Student: The target is a eukaryotic peptidyl-prolyl cis-trans isomerase, an enzyme that speeds rotation about the peptide bond preceding proline.

Target sequence: MFGPTATASHVLVKDRARAEALKAEIEADVAGGAPLRAKFARVAEQHSTCPSAKKGGELGAFKPGQMVKEFDAVVFSGEIGAVLGPVDTQFGSHLILVTDREEAKK

The starting design is a 73-residue minibinder: SEDEEVSEEELQRLLREAVRIYEEEGVDPTEAIERVVEEYRRRKGIRSENTTYRIMFNLELRFARYLEEKEER

Folding the sequences together gives this model.
């Protein structure tokens, strides 16, 4: 059966203060005209400790329960096209960018 | 459906292999993870891209933890 699907990217860093600083940087640059997706990807490449950093933090498409639980609430209810987080997990602090979300109906 | 969860025990086994490849062969973490997941999915007959991606994501998070701990030494 079908469920909702979200497409997102993330930046993983060591602690919340670092994540908050990067979020502020991204938001400031975007307010100044930088393309959000490109800036987020650049920050992921430069700062994320996750191997996905080499792909701009791209996580691809996934369903609830396919990631860590703390992600689900943010990814499936958060604003598309905004920098979400920081979200704390046992792995560190995450910034999340949801680029698409599809509600499944069947 | 091939959406079964991979146990923490299996994830730790896969992580150890990816770390071994990274350390011994000098490939970057992404390549190490891709090799381990490809071998695992072939061995288990996993065809689902969603399942493959879930395994990769869960390994990526655990590998990031390993790298942070290594840098603190």
């Amino acid at each position: 059966m079908f469920g909702p699907t979200a497409t997102a990217s993330h930046v993983l860093v060591k602690d919340r203060a670092r994540a908050e600083a990067l979020k502020a940087e991204i938001e400031a640059d975007v307010a100044g005209g930088a393309p959000l997706r490109a800036k987020f990807a650049r920050v992921a490449e430069q700062h994320s400790t996750c191997p996905s950093a080499k792909k701009g933090g791209e996580l691809g498409a996934f369903k609830p329960g396919q990631m860590v639980k703390e992600f689900d609430a943010v990814v499936f209810s958060g604003e598309i096209g905004a920098v979400l987080g920081p979200v704390d997990t046992q792995f560190g602090s995450h910034l999340i960018l949801v680029t698409d979300r599809e509600e499944a109906k069947k | 459906s091939e959406d079964e969860e991979v146990s923490e025990e299996e994830l730790q086994r896969l992580l150890r292999e990816a770390v071994r490849i990274y350390e011994e062969e000098g490939v970057d973490p992404t390549e190490a993870i891709e090799r381990v997941v490809e071998e695992y999915r072939r061995r288990k007959g996993i065809r689902s891209e969603n399942t493959t991606y879930r395994i990769m994501f869960n390994l990526e998070l655990r590998f990031a933890r390993y790298l942070e701990e290594k840098e603190e030494r």

What is the site like?

Tutor: It spans strands, helices and loops. The target offers hydrophobic side chains such as Leu59, Phe62, Met67, Phe71 and Phe91, alongside His10, Pro51 and several lysines and glutamines. Every structure and binding outcome here is a prediction, with no measured affinity behind it. Each mutant is compared with the template, the best binder so far.

Student: What does Y53V+E60V+R62I do to the starting design?

Tutor: All three positions lie in the binder's third helix, and their contacts are unknown because the start has no reliable placement on the target. The result is a predicted loss. The mutant has no dependable pose either, so contacts cannot explain it.

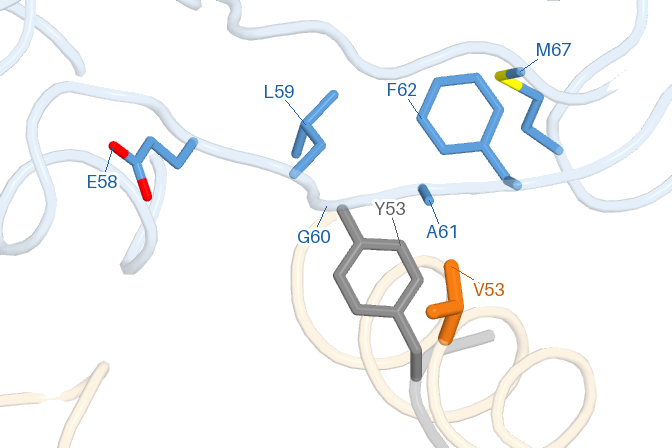
Y53V near target Leu59, Ala61 and Phe62, with the old side chain gray, the new one orange and target residues blue. Throughout, dashed lines are the polar contacts of just the one model drawn; some don't hold up in repeat predictions, and the text doesn't count them.

Student: And Y53M+R54H+F57W, in the same helix?

Tutor: Again, the old residues have no trustworthy contacts. This mutant comes out behind in the prediction. Its placement remains uncertain, and no single mutation can be blamed.

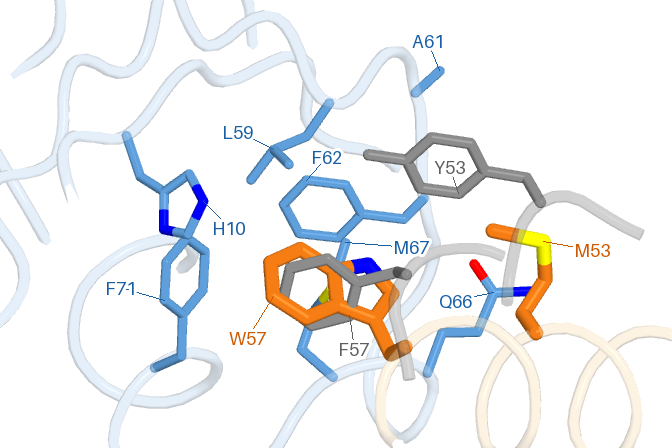
F57W and Y53M with target His10, Leu59, Phe62, Met67 and Phe71.

Student: What about D3E?

Tutor: Binder Asp3 is in a loop near the N-terminus, with no known partner. The prediction is essentially unchanged. Glutamate keeps the charge, the pose stays unresolved, and the start remains the template.

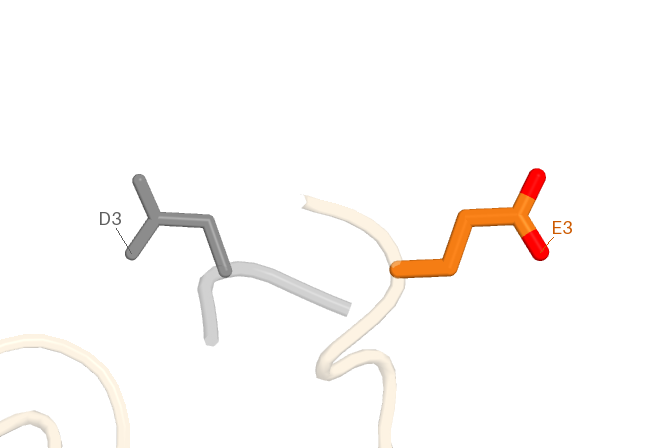
D3E, with the old binder laid onto the new pose and no target residue near enough to draw.

Student: What happens with Y53A alone?

Tutor: This strips the ring from binder Tyr53, whose contacts are undefined. It gives a predicted gain and becomes the template. A credible pose now appears, with Ala53 just brushing target Leu59 and Ala61. Perhaps the tyrosine is too bulky to let the helix settle against that strand.

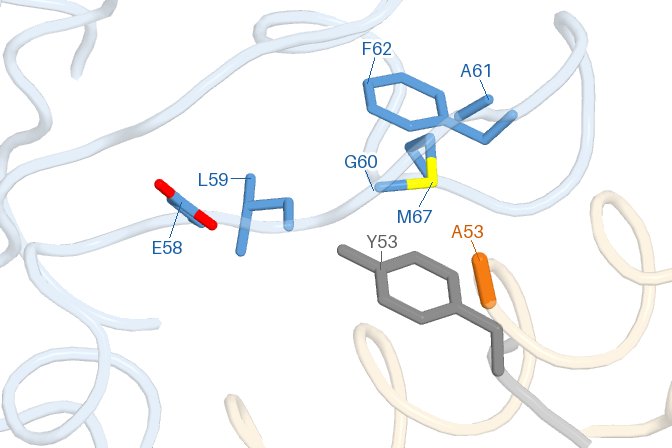
Y53A beside target Leu59, Gly60, Ala61 and Phe62.

Student: How does T30F fare?

Tutor: Thr30, in the binder's second helix, hydrogen-bonds to the backbone of target Pro51. The predicted effect is strongly positive, and Phe30 is carried forward. Its ring lies against target Pro51, Lys54 and Lys55, probably exploiting the nonpolar surface of the proline and the lysine stems. Elsewhere, binder Asn50 gains a hydrogen bond to the target's Ala61 backbone and binder Phe57 reaches target His10, while binder Glu60 loses a salt bridge to target Lys55.

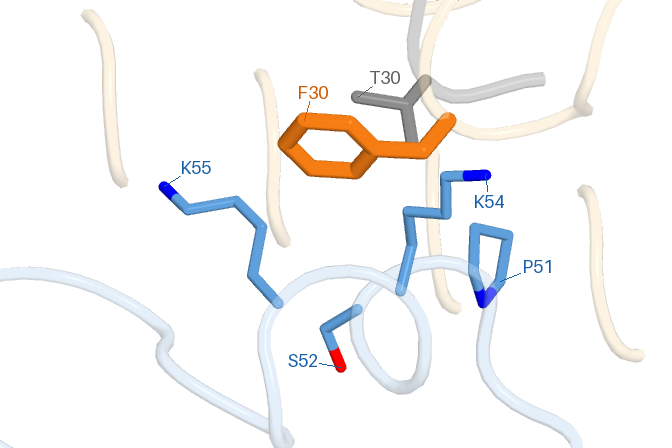
T30F with target Pro51, Ser52, Lys54 and Lys55.

Student: What if two third-helix arginines change, in R54A+R65Q?

Tutor: Binder Arg54 rests on target Gln66. Binder Arg65 touches target Gln90 and Phe91, hydrogen-bonding to both the side chain and backbone of Gln90. The mutant comes out ahead in the prediction, so both mutations join the template. Ala54 contacts target Phe62 as well as Gln66, and Gln65 keeps the backbone bond and the Phe91 contact, though binder Phe57 leaves target Val68. Shorter side chains may allow a closer fit, but the credit belongs to the pair.

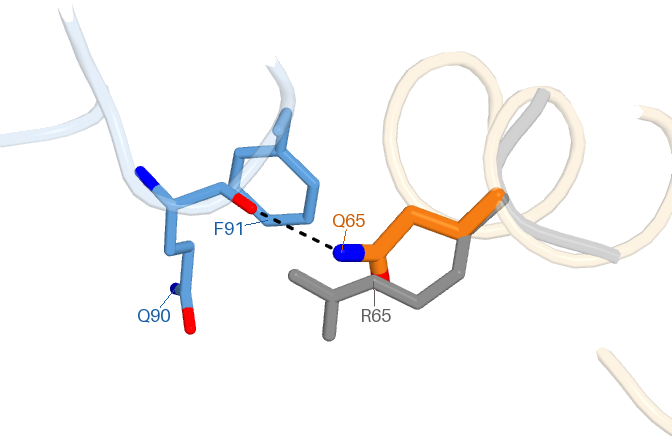
R65Q beside target Gln90 and Phe91.

Student: What does A53I+A54Y do?

Tutor: Both binder alanines sit against target Phe62, and Ala54 also meets Gln66. The predicted loss is large. Ile53 spreads over target Gly60, Ala61 and Phe62, but Tyr54 keeps only Gln66, and binder Phe57 loses Phe62. New hydrogen bonds from binder Glu60 to target His10 and Ser52 do not compensate. The added bulk probably shifts the helix.

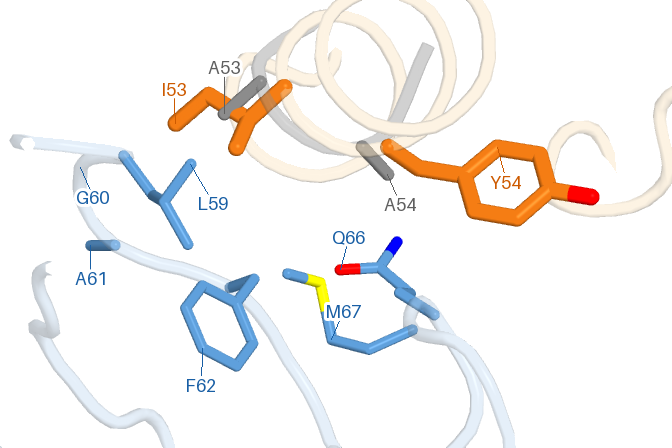
A53I and A54Y with target Gly60, Ala61, Phe62 and Gln66.

Student: And D3A+F57V+E72I?

Tutor: Binder Asp3 has no stable partner, Phe57 nestles among target His10, Leu59, Phe62, Met67 and Phe71, and Glu72, at the end of the third helix, forms a salt bridge with target Lys14. This mutant falls far behind in the prediction. Val57 reaches only Leu59 and Phe62, while Ala3 and Ile72 make no lasting contact. An underfilled hydrophobic pocket is the likeliest cause, although F57V is not isolated.

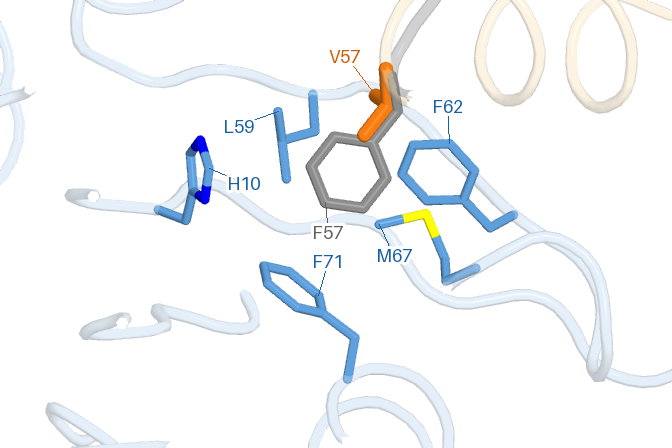
F57V among target His10, Leu59, Phe62, Met67 and Phe71.

Student: What about shortening an acid with E60D?

Tutor: Binder Glu60 leans on target Pro51. The predicted effect is neutral, so the template keeps glutamate. Asp60 hydrogen-bonds to target His10 and Ser52 and touches Cys50, while binder Phe30 and Ala64 pick up target Ser52 and Cys50, respectively. The cost of pulling a charge out of water may cancel the new bonds.

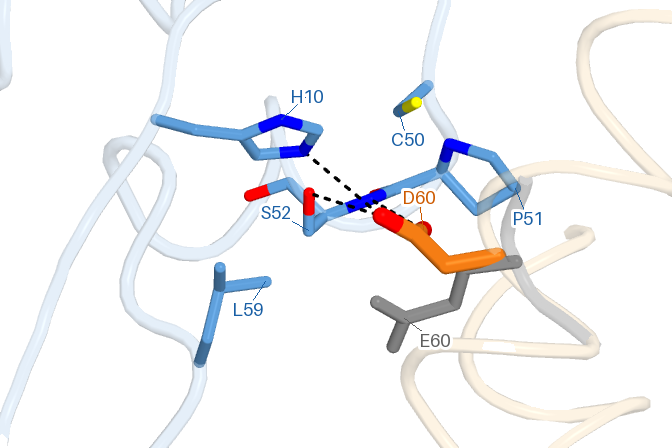
E60D with target His10, Cys50, Pro51 and Ser52.

Student: How does A53K+A54T do?

Tutor: These are the binder alanines that share target Phe62, with Ala54 also on Gln66. The predicted effect is strongly negative. Lys53 only grazes the target strand from Leu59 to Ala61, and Thr54 hydrogen-bonds to target Gln66, but neither retains Phe62. A polar contact seems a poor trade for a snug fit against that ring.

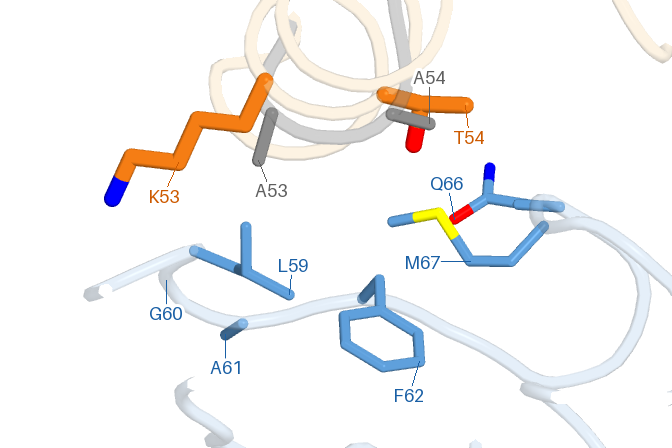
A53K and A54T near target Leu59, Ala61, Phe62 and Gln66.

Student: And A54Y+L61I?

Tutor: Binder Ala54 touches target Phe62 and Gln66, and Leu61, two turns along, touches target Phe91. The pair brings a predicted loss. Ile61 still meets Phe91, but Tyr54 again lacks Phe62, and binder Phe57 slips off target His10. Either the tyrosine's bulk or isoleucine's branching close to the backbone could disturb the fit.

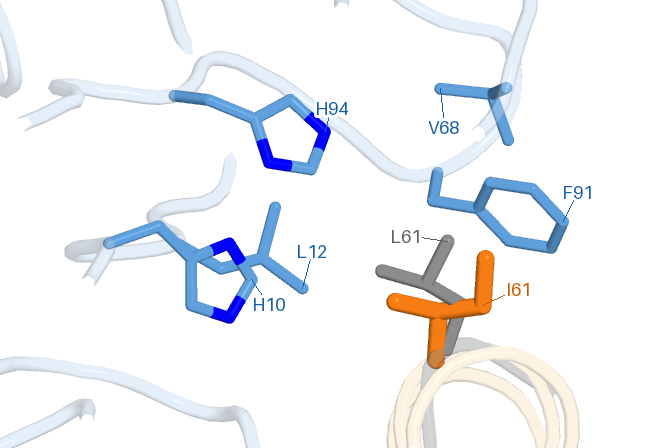
L61I with target His10, Leu12, Val68, Phe91 and His94.

Student: What happens with D28T+R62I?

Tutor: Asp28, in the loop before the binder's second helix, makes a salt bridge with target Lys54, and binder Arg62 lies against target Phe91. The mutant comes out behind in the prediction. Ile62 keeps Phe91, whereas uncharged Thr28 hardly reaches the lysine. The missing salt bridge is a plausible reason, though R62I may contribute.

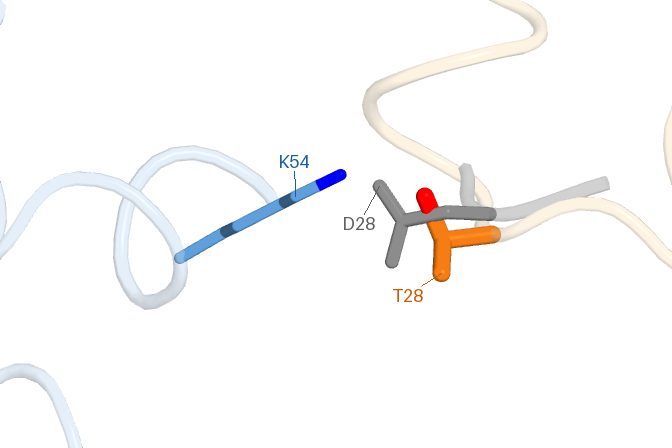
D28T near target Lys54.

Student: What about E72D?

Tutor: Binder Glu72 pairs with target Lys14. The prediction stays about level, and the template stands. The shorter Asp72 has no persistent contact, so this salt bridge looks dispensable. That also points toward F57V as the main problem in D3A+F57V+E72I.

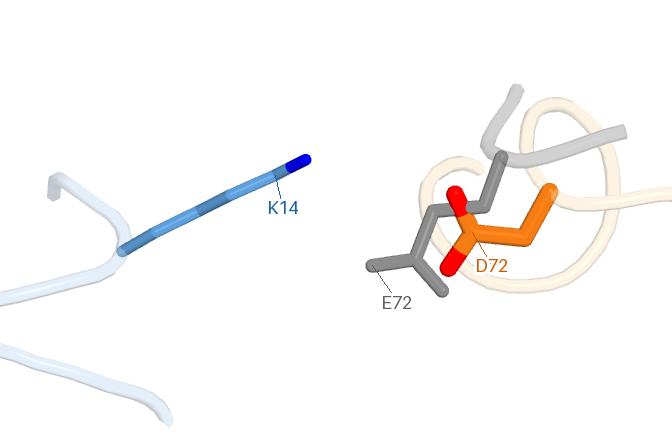
E72D near target Lys14.

Student: What do two tryptophans do, in P29W+A53W?

Tutor: Pro29 begins the binder's second helix and touches target Pro51, while binder Ala53 touches target Phe62. There is a large predicted loss. Trp29 adds target Cys50, and Trp53 covers target Gly60 through Phe62. Binder Asn50 loses target Lys63, which binder Asp3 now meets, and binder Asn58 bonds to the target's Gln66 backbone. These shifts suggest that the rings force a poorer arrangement despite the extra contact.

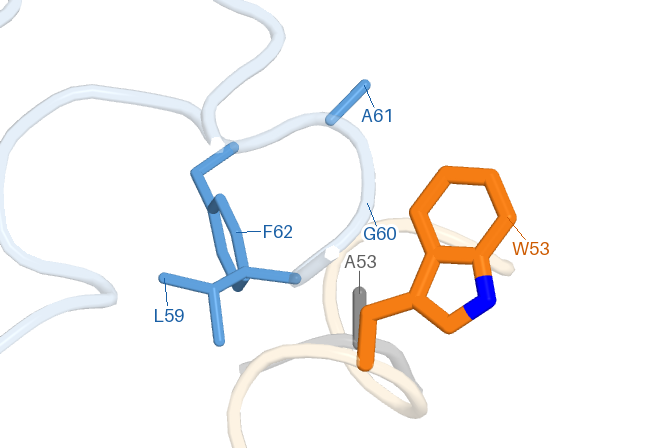
A53W with target Leu59, Gly60, Ala61 and Phe62.

Student: And K44R+M56K+E60M?

Tutor: Binder Lys44, in the second helix, and Met56, in the third, have no steady partners on the target, while Glu60 touches target Pro51. The predicted effect is positive, and all three enter the template. Arg44 and Lys56 stay out of contact, but Met60 lies across target Cys50, Pro51 and Ser52. A flexible, uncharged side chain probably suits that patch, though the other mutations could help indirectly.

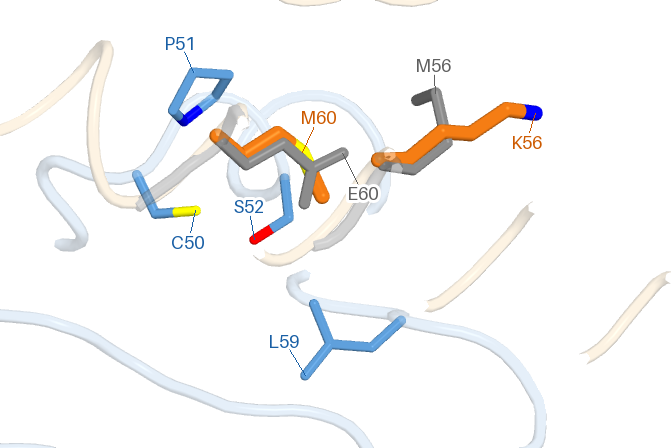
E60M and M56K with target Cys50, Pro51, Ser52 and Leu59.

Student: What does N50S do?

Tutor: Asn50, early in the binder's third helix, hydrogen-bonds to the backbone of target Ala61 and contacts Lys63. The prediction shows no real change, so asparagine stays. Ser50 bonds to target Gln66 instead, and one polar contact apparently substitutes for another.

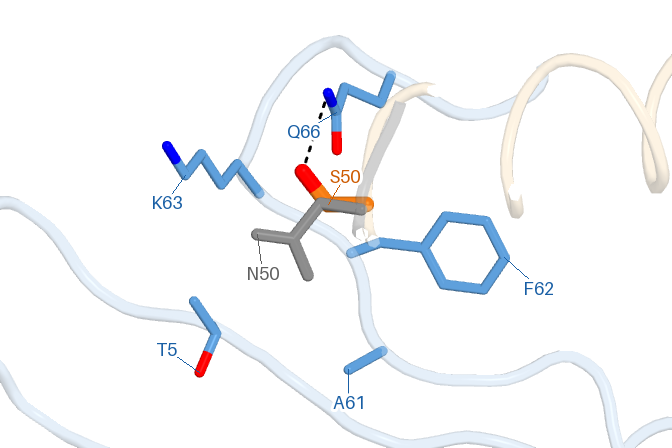
N50S with target Ala61, Lys63 and Gln66.

Student: How about A64L?

Tutor: Ala64, in the binder's third helix, lightly brushes target Leu12, Thr49, Cys50 and Pro51. The mutant lands far behind in the prediction. Leu64 presses on Leu12 and Thr49, but binder Ile33 loses target Pro51, Arg62 loses target Phe91, and Gln65 loses its bond to the target's Gln90 backbone. Leucine seems to act as a wedge, prying other contacts apart.

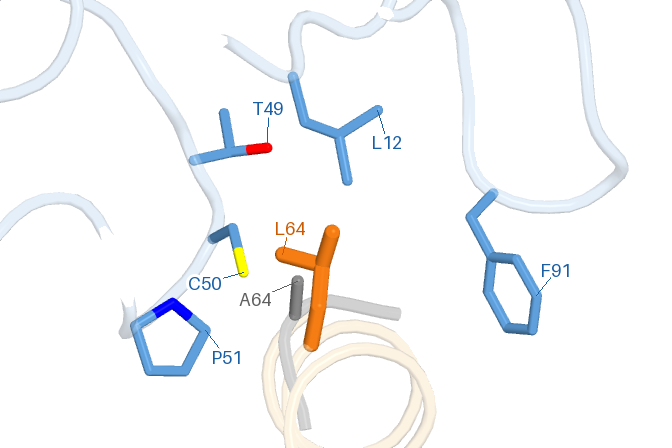
A64L among target Leu12, Thr49, Cys50, Pro51 and Phe91.

Student: What about N50L+A54V+E68M?

Tutor: Binder Asn50 holds the target's Ala61 backbone and touches Lys63, Ala54 meets target Phe62 and Gln66, and Glu68, late in the third helix, rests on target Lys14. The predicted effect is negative. Leu50 keeps its neighbors without the hydrogen bond, Val54 keeps both partners, and Met68 adds target Leu12 and Thr49. However, binder Phe57 loses target His10, and Gln65 loses its backbone bond. The extra hydrophobic surface may not repay those losses.

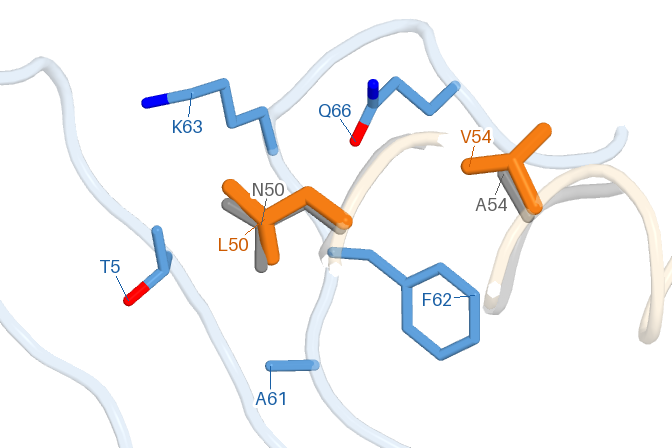
N50L and A54V with target Ala61, Phe62, Lys63 and Gln66.

Student: And R62T+A64G?

Tutor: Binder Arg62 contacts target Phe91, and Ala64 skims target Leu12 and Thr49 through Pro51. Together they give a large predicted loss. Thr62 still touches Phe91, while Gly64 only grazes Thr49 and Pro51. Such small contact changes explain little. Both new residues favor helices less than the old ones, so a less stable helix is possible.

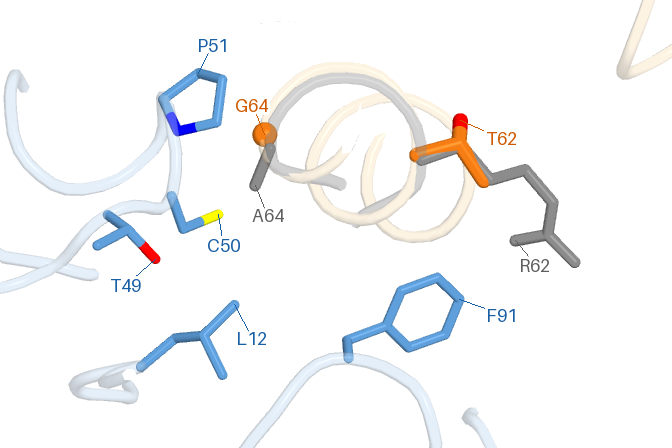
A64G and R62T with target Leu12, Thr49, Pro51 and Phe91.

Student: Which design is best overall?

Tutor: It is the template carrying T30F+K44R+Y53A+R54A+M56K+E60M+R65Q. It comes out far ahead of the start in the prediction, with a confidently modelled interface.

Final sequence: SEDEEVSEEELQRLLREAVRIYEEEGVDPFEAIERVVEEYRRRRGIRSENTTAAIKFNLMLRFAQYLEEKEER

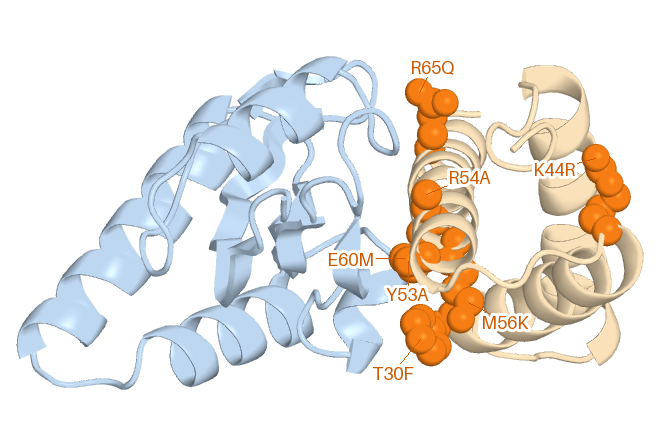
The whole final complex, with the target pale blue, the binder pale orange and side chains that differ from the start as orange spheres.

Student: So what does this target want from a binder?

Tutor: The predictions favor an aromatic ring at binder position 30, against target Pro51, Lys54 and Lys55, and another, Phe57, in the pocket of target His10, Leu59, Phe62, Met67 and Phe71. Binder Pro29, Ile33, Met60 and Phe63 surround target Pro51 with nonpolar side chains, while Leu61 and Arg62 cover target Phe91.

Where the third helix runs close to the target, they favor alanine, at binder positions 53, 54 and 64. The evidence is most direct at 53 and 64, since 54 only changes alongside other positions. At the edges, they favor keeping binder Asp28 opposite target Lys54, a small polar residue at binder position 50, and Gln65 bonded to the target's Gln90 backbone. The salt bridge to target Lys14 appears optional.

They argue against bulk at the three alanines and, more tentatively, against shrinking Phe57 or putting poor helix formers in the third helix. Added contacts also deserve caution when they displace existing ones.